# Reviewing an antibody Fv against a DUF1905 domain-containing protein

A tryptophan flanked by two glycines was the most distinctive residue of this site on the DUF1905 domain-containing protein from Actinomycetes. It sat in a loop, and both antibody chains packed against it.

Target sequence: MEATFDGELIYWRGPSPWHFVRVPDAVADAIHAEAAELTYGWGCIPASVRTGDTTWTTSLFPKDGSYLVPVKFAVLRAEELDLGDMVRLTLRIGPTTR

Starting Fv: VH: QVQLVQSGAEVKKPGASVKVSCKASGYTFTKHPMHWVRQAPGQGLEWVGWINPNSGKTFYAQKFRGRVTMTRDTSISTAYMELSRLRSDDTAVYYCARLRRRLDIGPGYLDPWGRGTLVTVSS VL: QAVLTQPPSVSGAPGQRVTISCTGSSSNIGDGYSVHWYQQLPGTAPKLLIYENNKRPSGVPDRFSGSKSGTSASLAITGLQAEDEADYYCQSYDDSIHGGVFGGGTQLTVL

Co-folded model of the target and the binder:
């Protein structure tokens, strides 16, 4: 599946610090229909993500009934993103498990 | 107490199949993916694949695709790994291991591991 | 070839401190993925020793500790004891393969 949405760049300390964009509820519902959290064996869903001119491979982290999209440091630098920015993401799921 | 109890050692000839079982207890079997990892004598750990016990969905390492089948029976909390067309280099201890996550964020780790099932393939 | 690089062996005398390195890349540890460690005593299954970089499961003594920086992680064992003689494996997650990745293992010998 593929979805495009806007979201705020946030910071999460976790076991290791990460920058994320939360998936909107409507997109999260579409992800649930395609793949439940437990359909992946390592606790996250493989994904390909694009913003601006940068595409990266990551995995979605389930959280609070939705998902967090990791935004890697190299992407932050390449697209000159700062904490709190509204970013447009195009998300693709399925190339590794479907 | 969380436990994974595996079936006993097997001796097989090349070309045969083996099916190893892993019975889980002490936790909700369907809430945690089960992984299979093997270890040839004197070697490191080699990941074989995983099964989601809730959905039955599987994913296998490329080396084993076409030869391995992972299944489960949720009524007895048991996972299975079957490896077909056995070769002598499939001789290894085969472990099941439960995926665990803390704080429900990020990729998980393996805890606990079964004690292993030795599969010996010889002619 | 193991995706994470560990020294094949390390040794130390009782009471000493030893460290075991685990070197990854930008697609695993360098991306921010946590490192976990397993201890495998001779003739036994692996057992979780350290999870989420530096956390100890119940029953693991505090002389075992972990750390992570950049693309690498380290397991430290202080007050080395004969019972620590084992193989040690690190594990992380790699986005290039969308799966868990292991180190090749380190054999610790207590002299």

All structures and outcomes here were computed by a predictive model, and none came from an assay. Binder residues are marked heavy or light, while unmarked residues, such as that tryptophan, W42, belong to the target. Numbering is sequential along each chain. Each variant was built on the reference, meaning the best design up to that point.

## Heavy P to N at position 33 and I to G at position 105

In the starting design, heavy P33 in CDR-H1 rested on G41, and heavy I105 in CDR-H3 lay against W12, F20 and F61. Owing to the two replacements, the predicted complex weakened greatly. No reliable pose emerged, so neither the lost proline nor the lost hydrophobic side chain could be singled out.

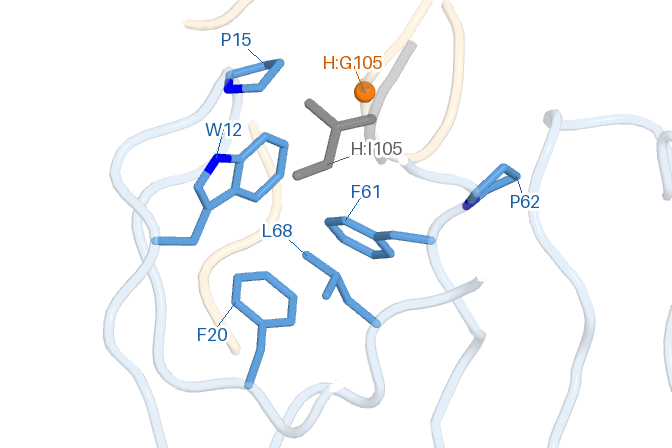
Heavy I to G at position 105 is shown near W12, F20 and F61, with the old side chain gray, the new residue orange and target residues blue. The close-ups each come from a single predicted structure, whose polar contacts are dashed; the text goes by what most predictions agree on, which may be fewer bonds.

## Light G to A at position 32

Light G32 in CDR-L1 hydrogen-bonded to S16 through its backbone. The alanine variant was compared with the reference, and its predicted binding was judged better.

The alanine packed against W18 and F61 in place of that bond, probably gaining from a methyl group laid on an aromatic surface. A few other contacts lapsed, including the bond from light D95 to S59. This variant became the reference.

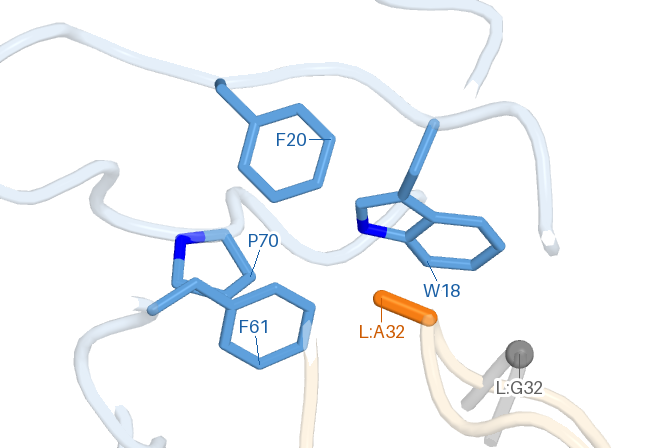
Light G to A at position 32 is shown with W18, F20, F61 and P70.

## Heavy R to K at position 101 and I to G at position 105

In CDR-H3, heavy R101 lay against G43 and bonded to its backbone, while heavy I105 now touched only W12. If tested, this pair should come out ahead of the reference, according to the prediction.

The lysine kept both G43 contacts, the glycine made a backbone-to-backbone hydrogen bond with P62, and heavy D104 reached K63 and D64. Glycine may have let the loop settle closer, though its effect was not isolated. Its presence here also cast suspicion on the asparagine of the first variant. Both replacements were carried forward.

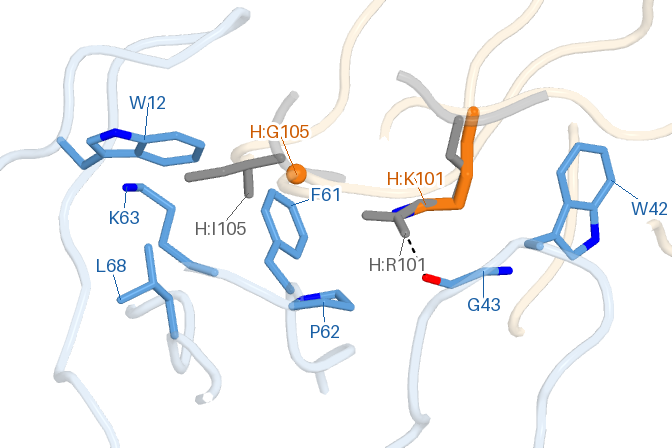
Heavy R to K at position 101 and I to G at position 105 are shown with W12, G43, P62 and K63.

## Light G to M at position 99

Light G99 in CDR-L3 only grazed W42. As a variant of the reference, the methionine design was predicted to be a weaker binder. The long side chain still scarcely reached W42, and light H98 gained a hydrogen bond to S59. These contacts did not explain the decline.

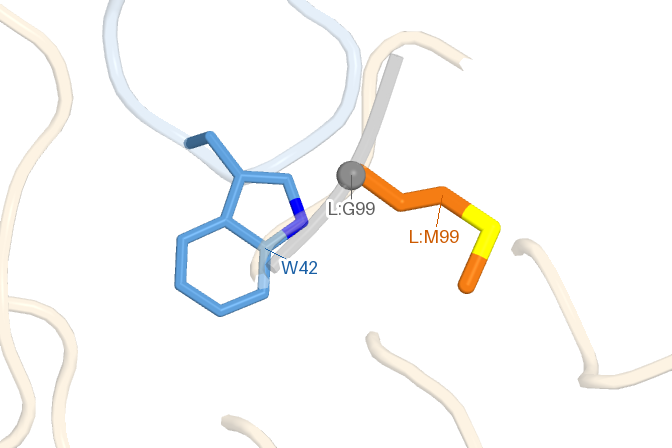
Light G to M at position 99 is shown beside W42.

## Heavy K to F at position 101

Heavy K101 touched G43 and hydrogen-bonded to its backbone. Owing to the phenylalanine, the modelled complex weakened.

The ring still met G43 but could not supply the bond, and heavy D104 lost its packing against K63 and its bond to D64. A bulky, nonpolar ring may therefore have disturbed the seating of the wider loop.

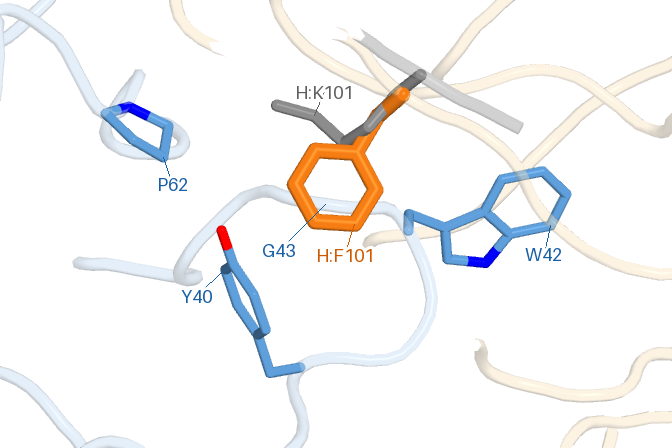
Heavy K to F at position 101 is shown with Y40, W42, G43 and P62.

## Heavy P to G at position 107 and light D to T at position 95

Heavy P107 in CDR-H3 rested on C44 and F61. Light D95 in CDR-L3 touched T58 and formed a salt bridge with K72. Set against the reference, the variant's computed binding was judged far worse.

It could not be placed on the target with confidence. A looser loop and the missing negative charge were both plausible causes.

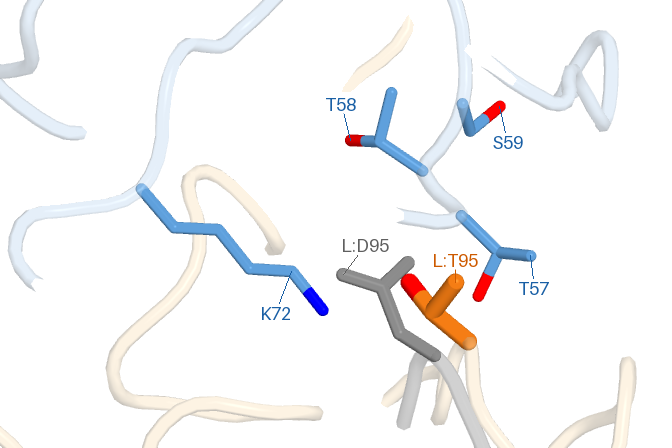
Light D to T at position 95 is shown with T57, T58, S59 and K72.

## Light D to M at position 31 and G to M at position 100

Light D31 in CDR-L1 touched W18 and made another salt bridge with K72, while light G100 in CDR-L3 brushed W42. If tested, the double methionine variant would be expected to fall far behind the reference.

Light M31 packed against K72 without pairing its charge, and light M100 packed against W42. The heavy chain gained contacts on Y40 and W42 but lost its bonds to P62 and D64. Extra packing apparently did not repay the lost polar interactions.

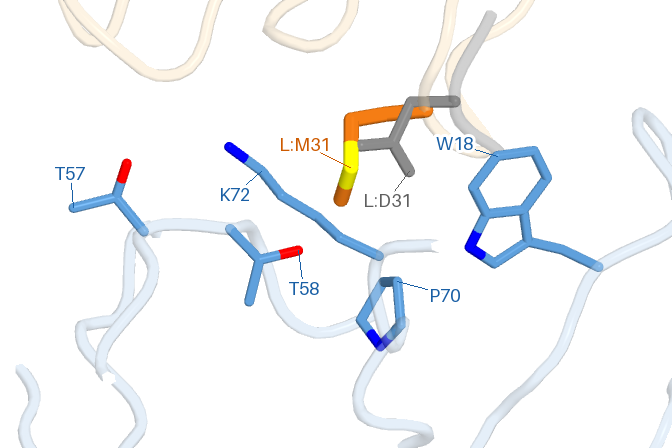
Light D to M at position 31 is shown with W18, P70 and K72.

## Heavy D to R at position 104 and light D to L at position 95

Heavy D104 in CDR-H3 touched K63 and bonded to the backbone of D64, close to that residue's like charge. Light D95 touched T58 and paired with K72. This variant was predicted to be a much weaker binder than the reference.

No dependable pose was found. Arginine might have relieved repulsion near D64, but any benefit could have been masked by leucine's inability to pair with K72.

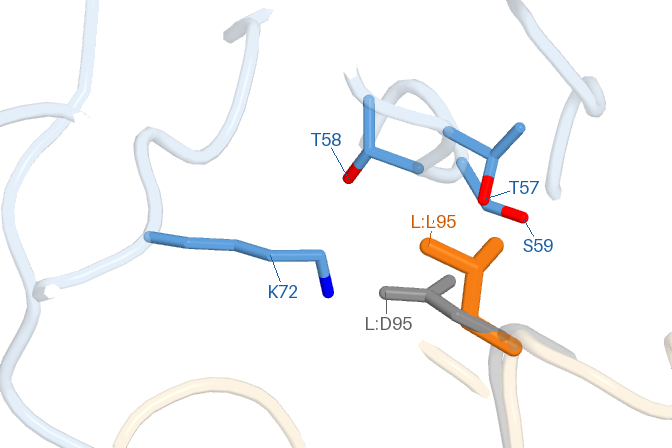
Light D to L at position 95 is shown near T58 and K72, with the variant laid onto the earlier design's pose.

## Heavy K to N at position 101 and D to T at position 104

Heavy K101 and heavy D104 held CDR-H3 to the backbones of G43 and D64, respectively. With these two neutral replacements, the predicted complex weakened.

The asparagine kept the G43 bond but lost the packing, and the threonine touched W12 instead of K63 and D64. Removing the like-charge pairing seemed not to make up for the contacts surrendered.

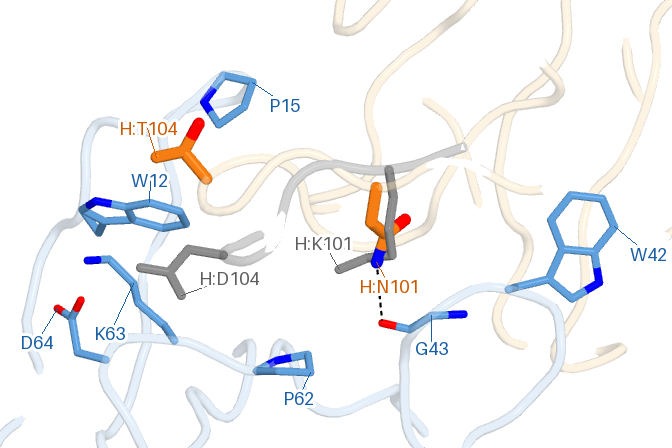
Heavy K to N at position 101 and D to T at position 104 are shown with W12, G43, K63 and D64.

## Heavy L to R at position 99

Heavy L99, at the base of CDR-H3, lay against W42. The arginine variant was weighed against the reference, and its predicted binding was judged far worse.

The pose was too uncertain to read, but this replacement came alone. A long, charged side chain probably fitted poorly into the largely nonpolar surroundings of the tryptophan.

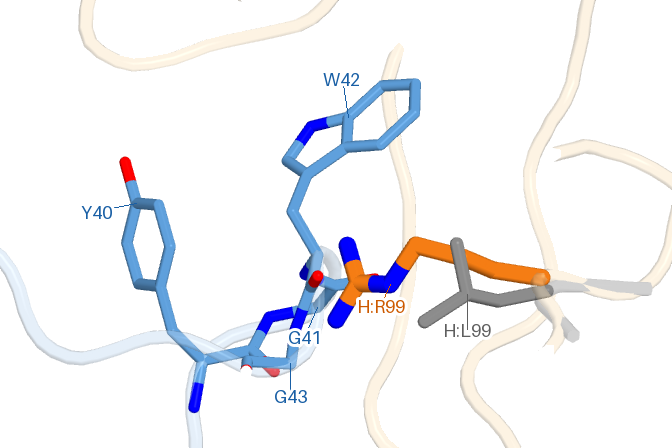
Heavy L to R at position 99 is shown near G41, W42 and G43, with the variant laid onto the earlier design's pose.

## Heavy H to Q at position 35 and G to M at position 108

Heavy H35 in CDR-H1 bonded to the G41 backbone and touched W42, while heavy G108 in CDR-H3 shared a backbone hydrogen bond with W42. In a test, this pair would be expected to trail the reference by a wide margin.

Both bonds disappeared. The glutamine still packed against W42, but the methionine hardly met it. Light N53 and light K68 also lost their bonds to the loop carrying P15 and S16. New contacts, including a salt bridge from heavy K57 to E37, suggested a shifted and poorer fit.

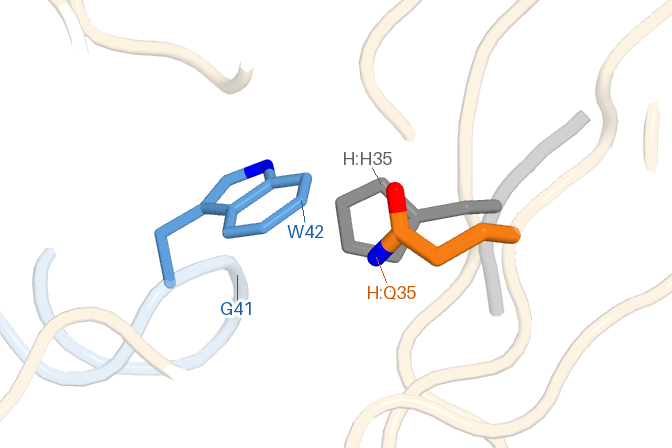
Heavy H to Q at position 35 is shown with G41 and W42.

## Heavy L to F at position 99 and D to L at position 104

Heavy L99 touched W42, and heavy D104 engaged K63 and D64. As a variant of the reference, this more hydrophobic design was modelled as a far weaker binder.

The phenylalanine spread across G41, W42 and G43, the leucine turned to W12 and P15, and heavy G105 lost its bond to P62. Either replacement could have drawn CDR-H3 away from that strand.

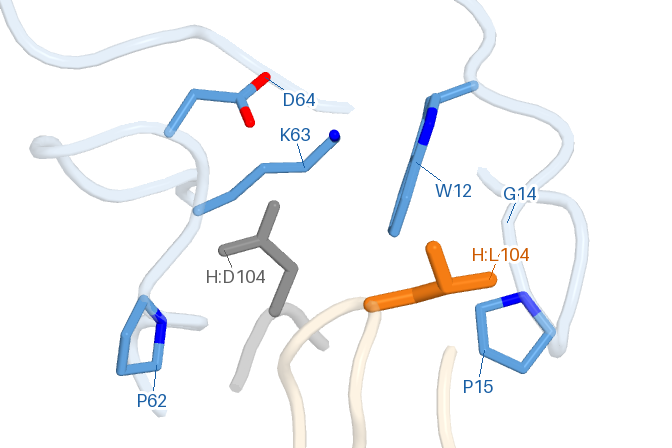
Heavy D to L at position 104 is shown with W12, P15, K63 and D64.

## Heavy W to Y at position 50 and L to D at position 103

Heavy W50 in CDR-H2 lay against Y40 and G41, while heavy L103 in CDR-H3 only skimmed P62. Owing to these replacements, the predicted complex strengthened.

The tyrosine kept the packing and added a hydrogen bond to the G41 backbone, and heavy L110 joined the residues around W42. The aspartate stayed at the margin. A smaller ring bearing a hydroxyl offered the more visible explanation, but the two replacements were not separated. Both entered the reference.

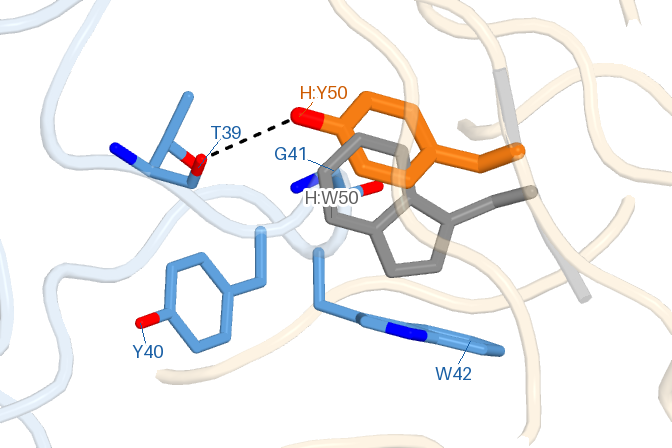
Heavy W to Y at position 50 is shown with T39, Y40, G41 and W42.

## Heavy Y to W at position 50 and L to N at position 99

Heavy Y50 touched Y40 and G41 and bonded to the latter, while heavy L99 rested on W42. Compared with the new reference, this variant's computed binding was judged far worse.

The restored tryptophan covered T39 through G41 and bonded to the Y40 backbone. The asparagine bonded to G41 and touched W42, while the bonds from heavy K57 to E37 and heavy D104 to D64 were lost. Together with the arginine and phenylalanine variants, this suggested that heavy position 99 needed both leucine's shape and its nonpolar character.

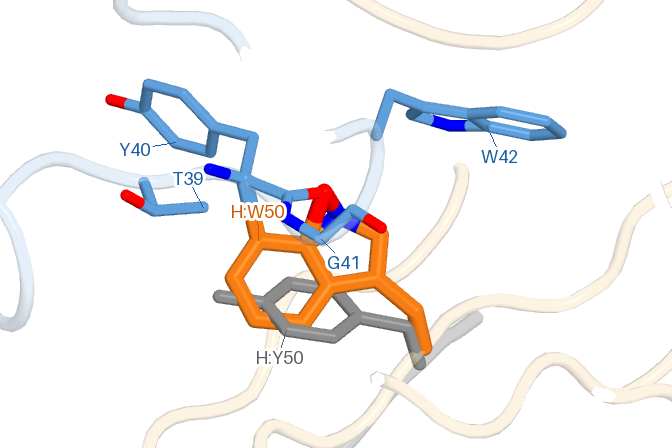
Heavy Y to W at position 50 is shown with T39, Y40, G41 and W42.

## Heavy G to R at position 105 and light D to A at position 31

Heavy G105 bonded to the P62 backbone, and light D31 touched W18 and paired with K72. If tested, this variant should finish far behind the reference, by the model's estimate.

The arginine lay against P15 without the P62 bond, and the alanine kept only a faint contact with W18. Losing a polar anchor on each chain probably accounted for the drop.

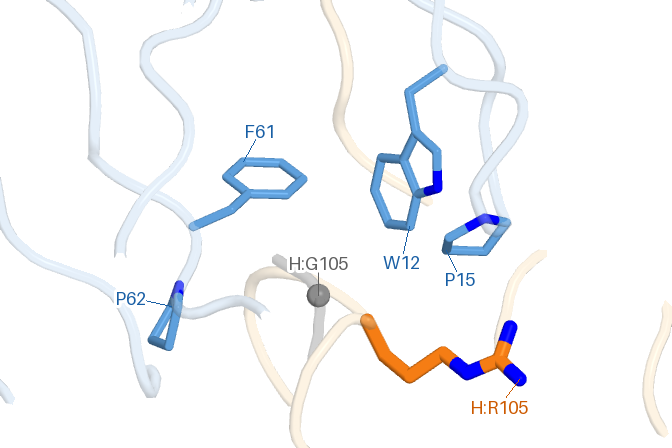
Heavy G to R at position 105 is shown with W12, P15, F61 and P62.

## Heavy K to R at position 101 and G to I at position 105

In this reference, heavy K101 touched G43 without a hydrogen bond, and heavy G105 bonded to P62. With both starting residues restored, the variant was predicted to be a much weaker binder.

The arginine bonded to G43, but the isoleucine met P15 in place of P62. Heavy Y50 and heavy D104 also lost their bonds to the target backbone. The reversal supported the lysine and glycine pair and implied that a G43 bond alone was not decisive.

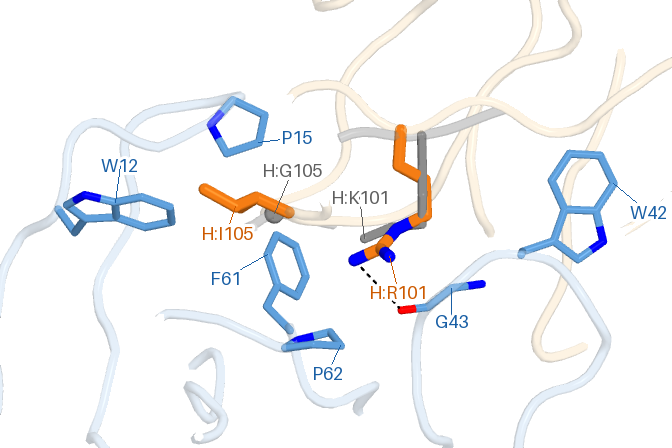
Heavy K to R at position 101 and G to I at position 105 are shown with P15, G43 and P62.

## Heavy K to S at position 101 and light A to T at position 32

Heavy K101 rested on G43, and light A32 by now touched W18, F20 and F61. As a result of these two replacements, the modelled complex weakened.

The serine scarcely reached G43. The threonine kept the aromatic contacts and added P70 and bonds to S16. Heavy D103 took over the D64 bond from heavy D104, while heavy Y50 and heavy G105 lost their bonds to G41 and P62. Gains on the light chain seemed to be outweighed by losses on the heavy chain.

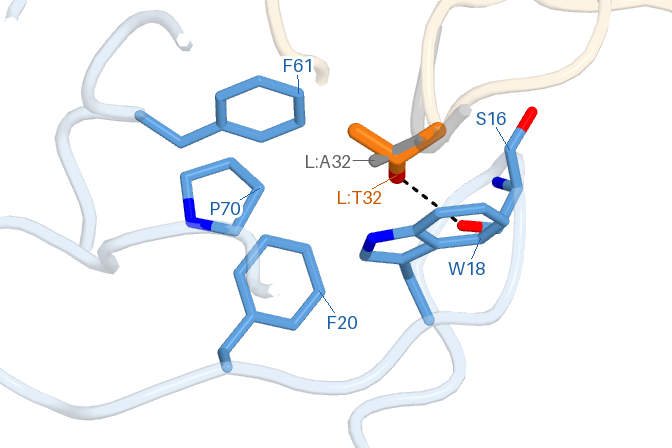
Light A to T at position 32 is shown with S16, W18, F20, F61 and P70.

## The final design and what the target wants

The best design was the reference formed by heavy W to Y at position 50 and L to D at position 103. It also carried light G to A at position 32, heavy R to K at position 101 and heavy I to G at position 105. Its predicted binding was far better than that of the starting design, and its interface was modelled with confidence.

Final Fv: VH: QVQLVQSGAEVKKPGASVKVSCKASGYTFTKHPMHWVRQAPGQGLEWVGYINPNSGKTFYAQKFRGRVTMTRDTSISTAYMELSRLRSDDTAVYYCARLRKRDDGGPGYLDPWGRGTLVTVSS VL: QAVLTQPPSVSGAPGQRVTISCTGSSSNIGDAYSVHWYQQLPGTAPKLLIYENNKRPSGVPDRFSGSKSGTSASLAITGLQAEDEADYYCQSYDDSIHGGVFGGGTQLTVL

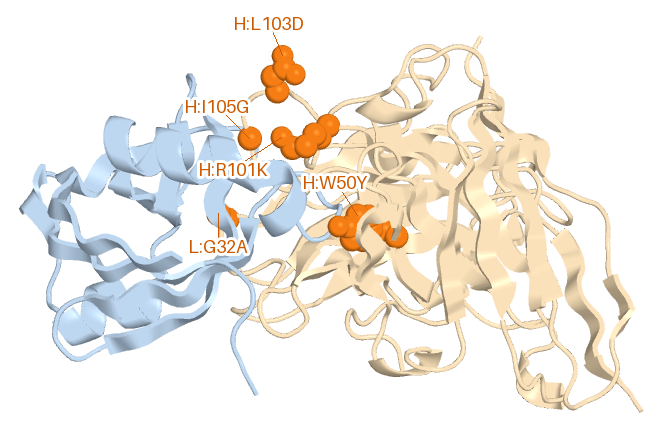
The whole final complex is shown with the target pale blue, the binder pale orange and the side chains that differ from the start as orange spheres.

The predictions favored enclosing W42 with heavy H35, heavy W47, heavy L99, heavy L110 and light Y93. Around it, they favored hydrogen bonds to the target backbone: heavy H35 and heavy Y50 to G41, heavy G108 to W42, heavy G105 to P62 and heavy D104 to D64. Lysine was preferred at heavy position 101, beside G43. On the light chain, a small alanine at position 32 suited the aromatic patch of W18, F20 and F61, and aspartates at positions 31 and 95 paired with K72.

The clearest replacements to avoid, each computed alone, were arginine at heavy position 99, phenylalanine at heavy position 101 and methionine at light position 99. Paired replacements also argued, less directly, against removing either acid at K72, replacing heavy P33 or heavy P107, or enlarging the interface glycines of CDR-H3. Overall, the predictions favored keeping the backbone hydrogen bonds and the K72 salt bridges over adding bulk at their expense.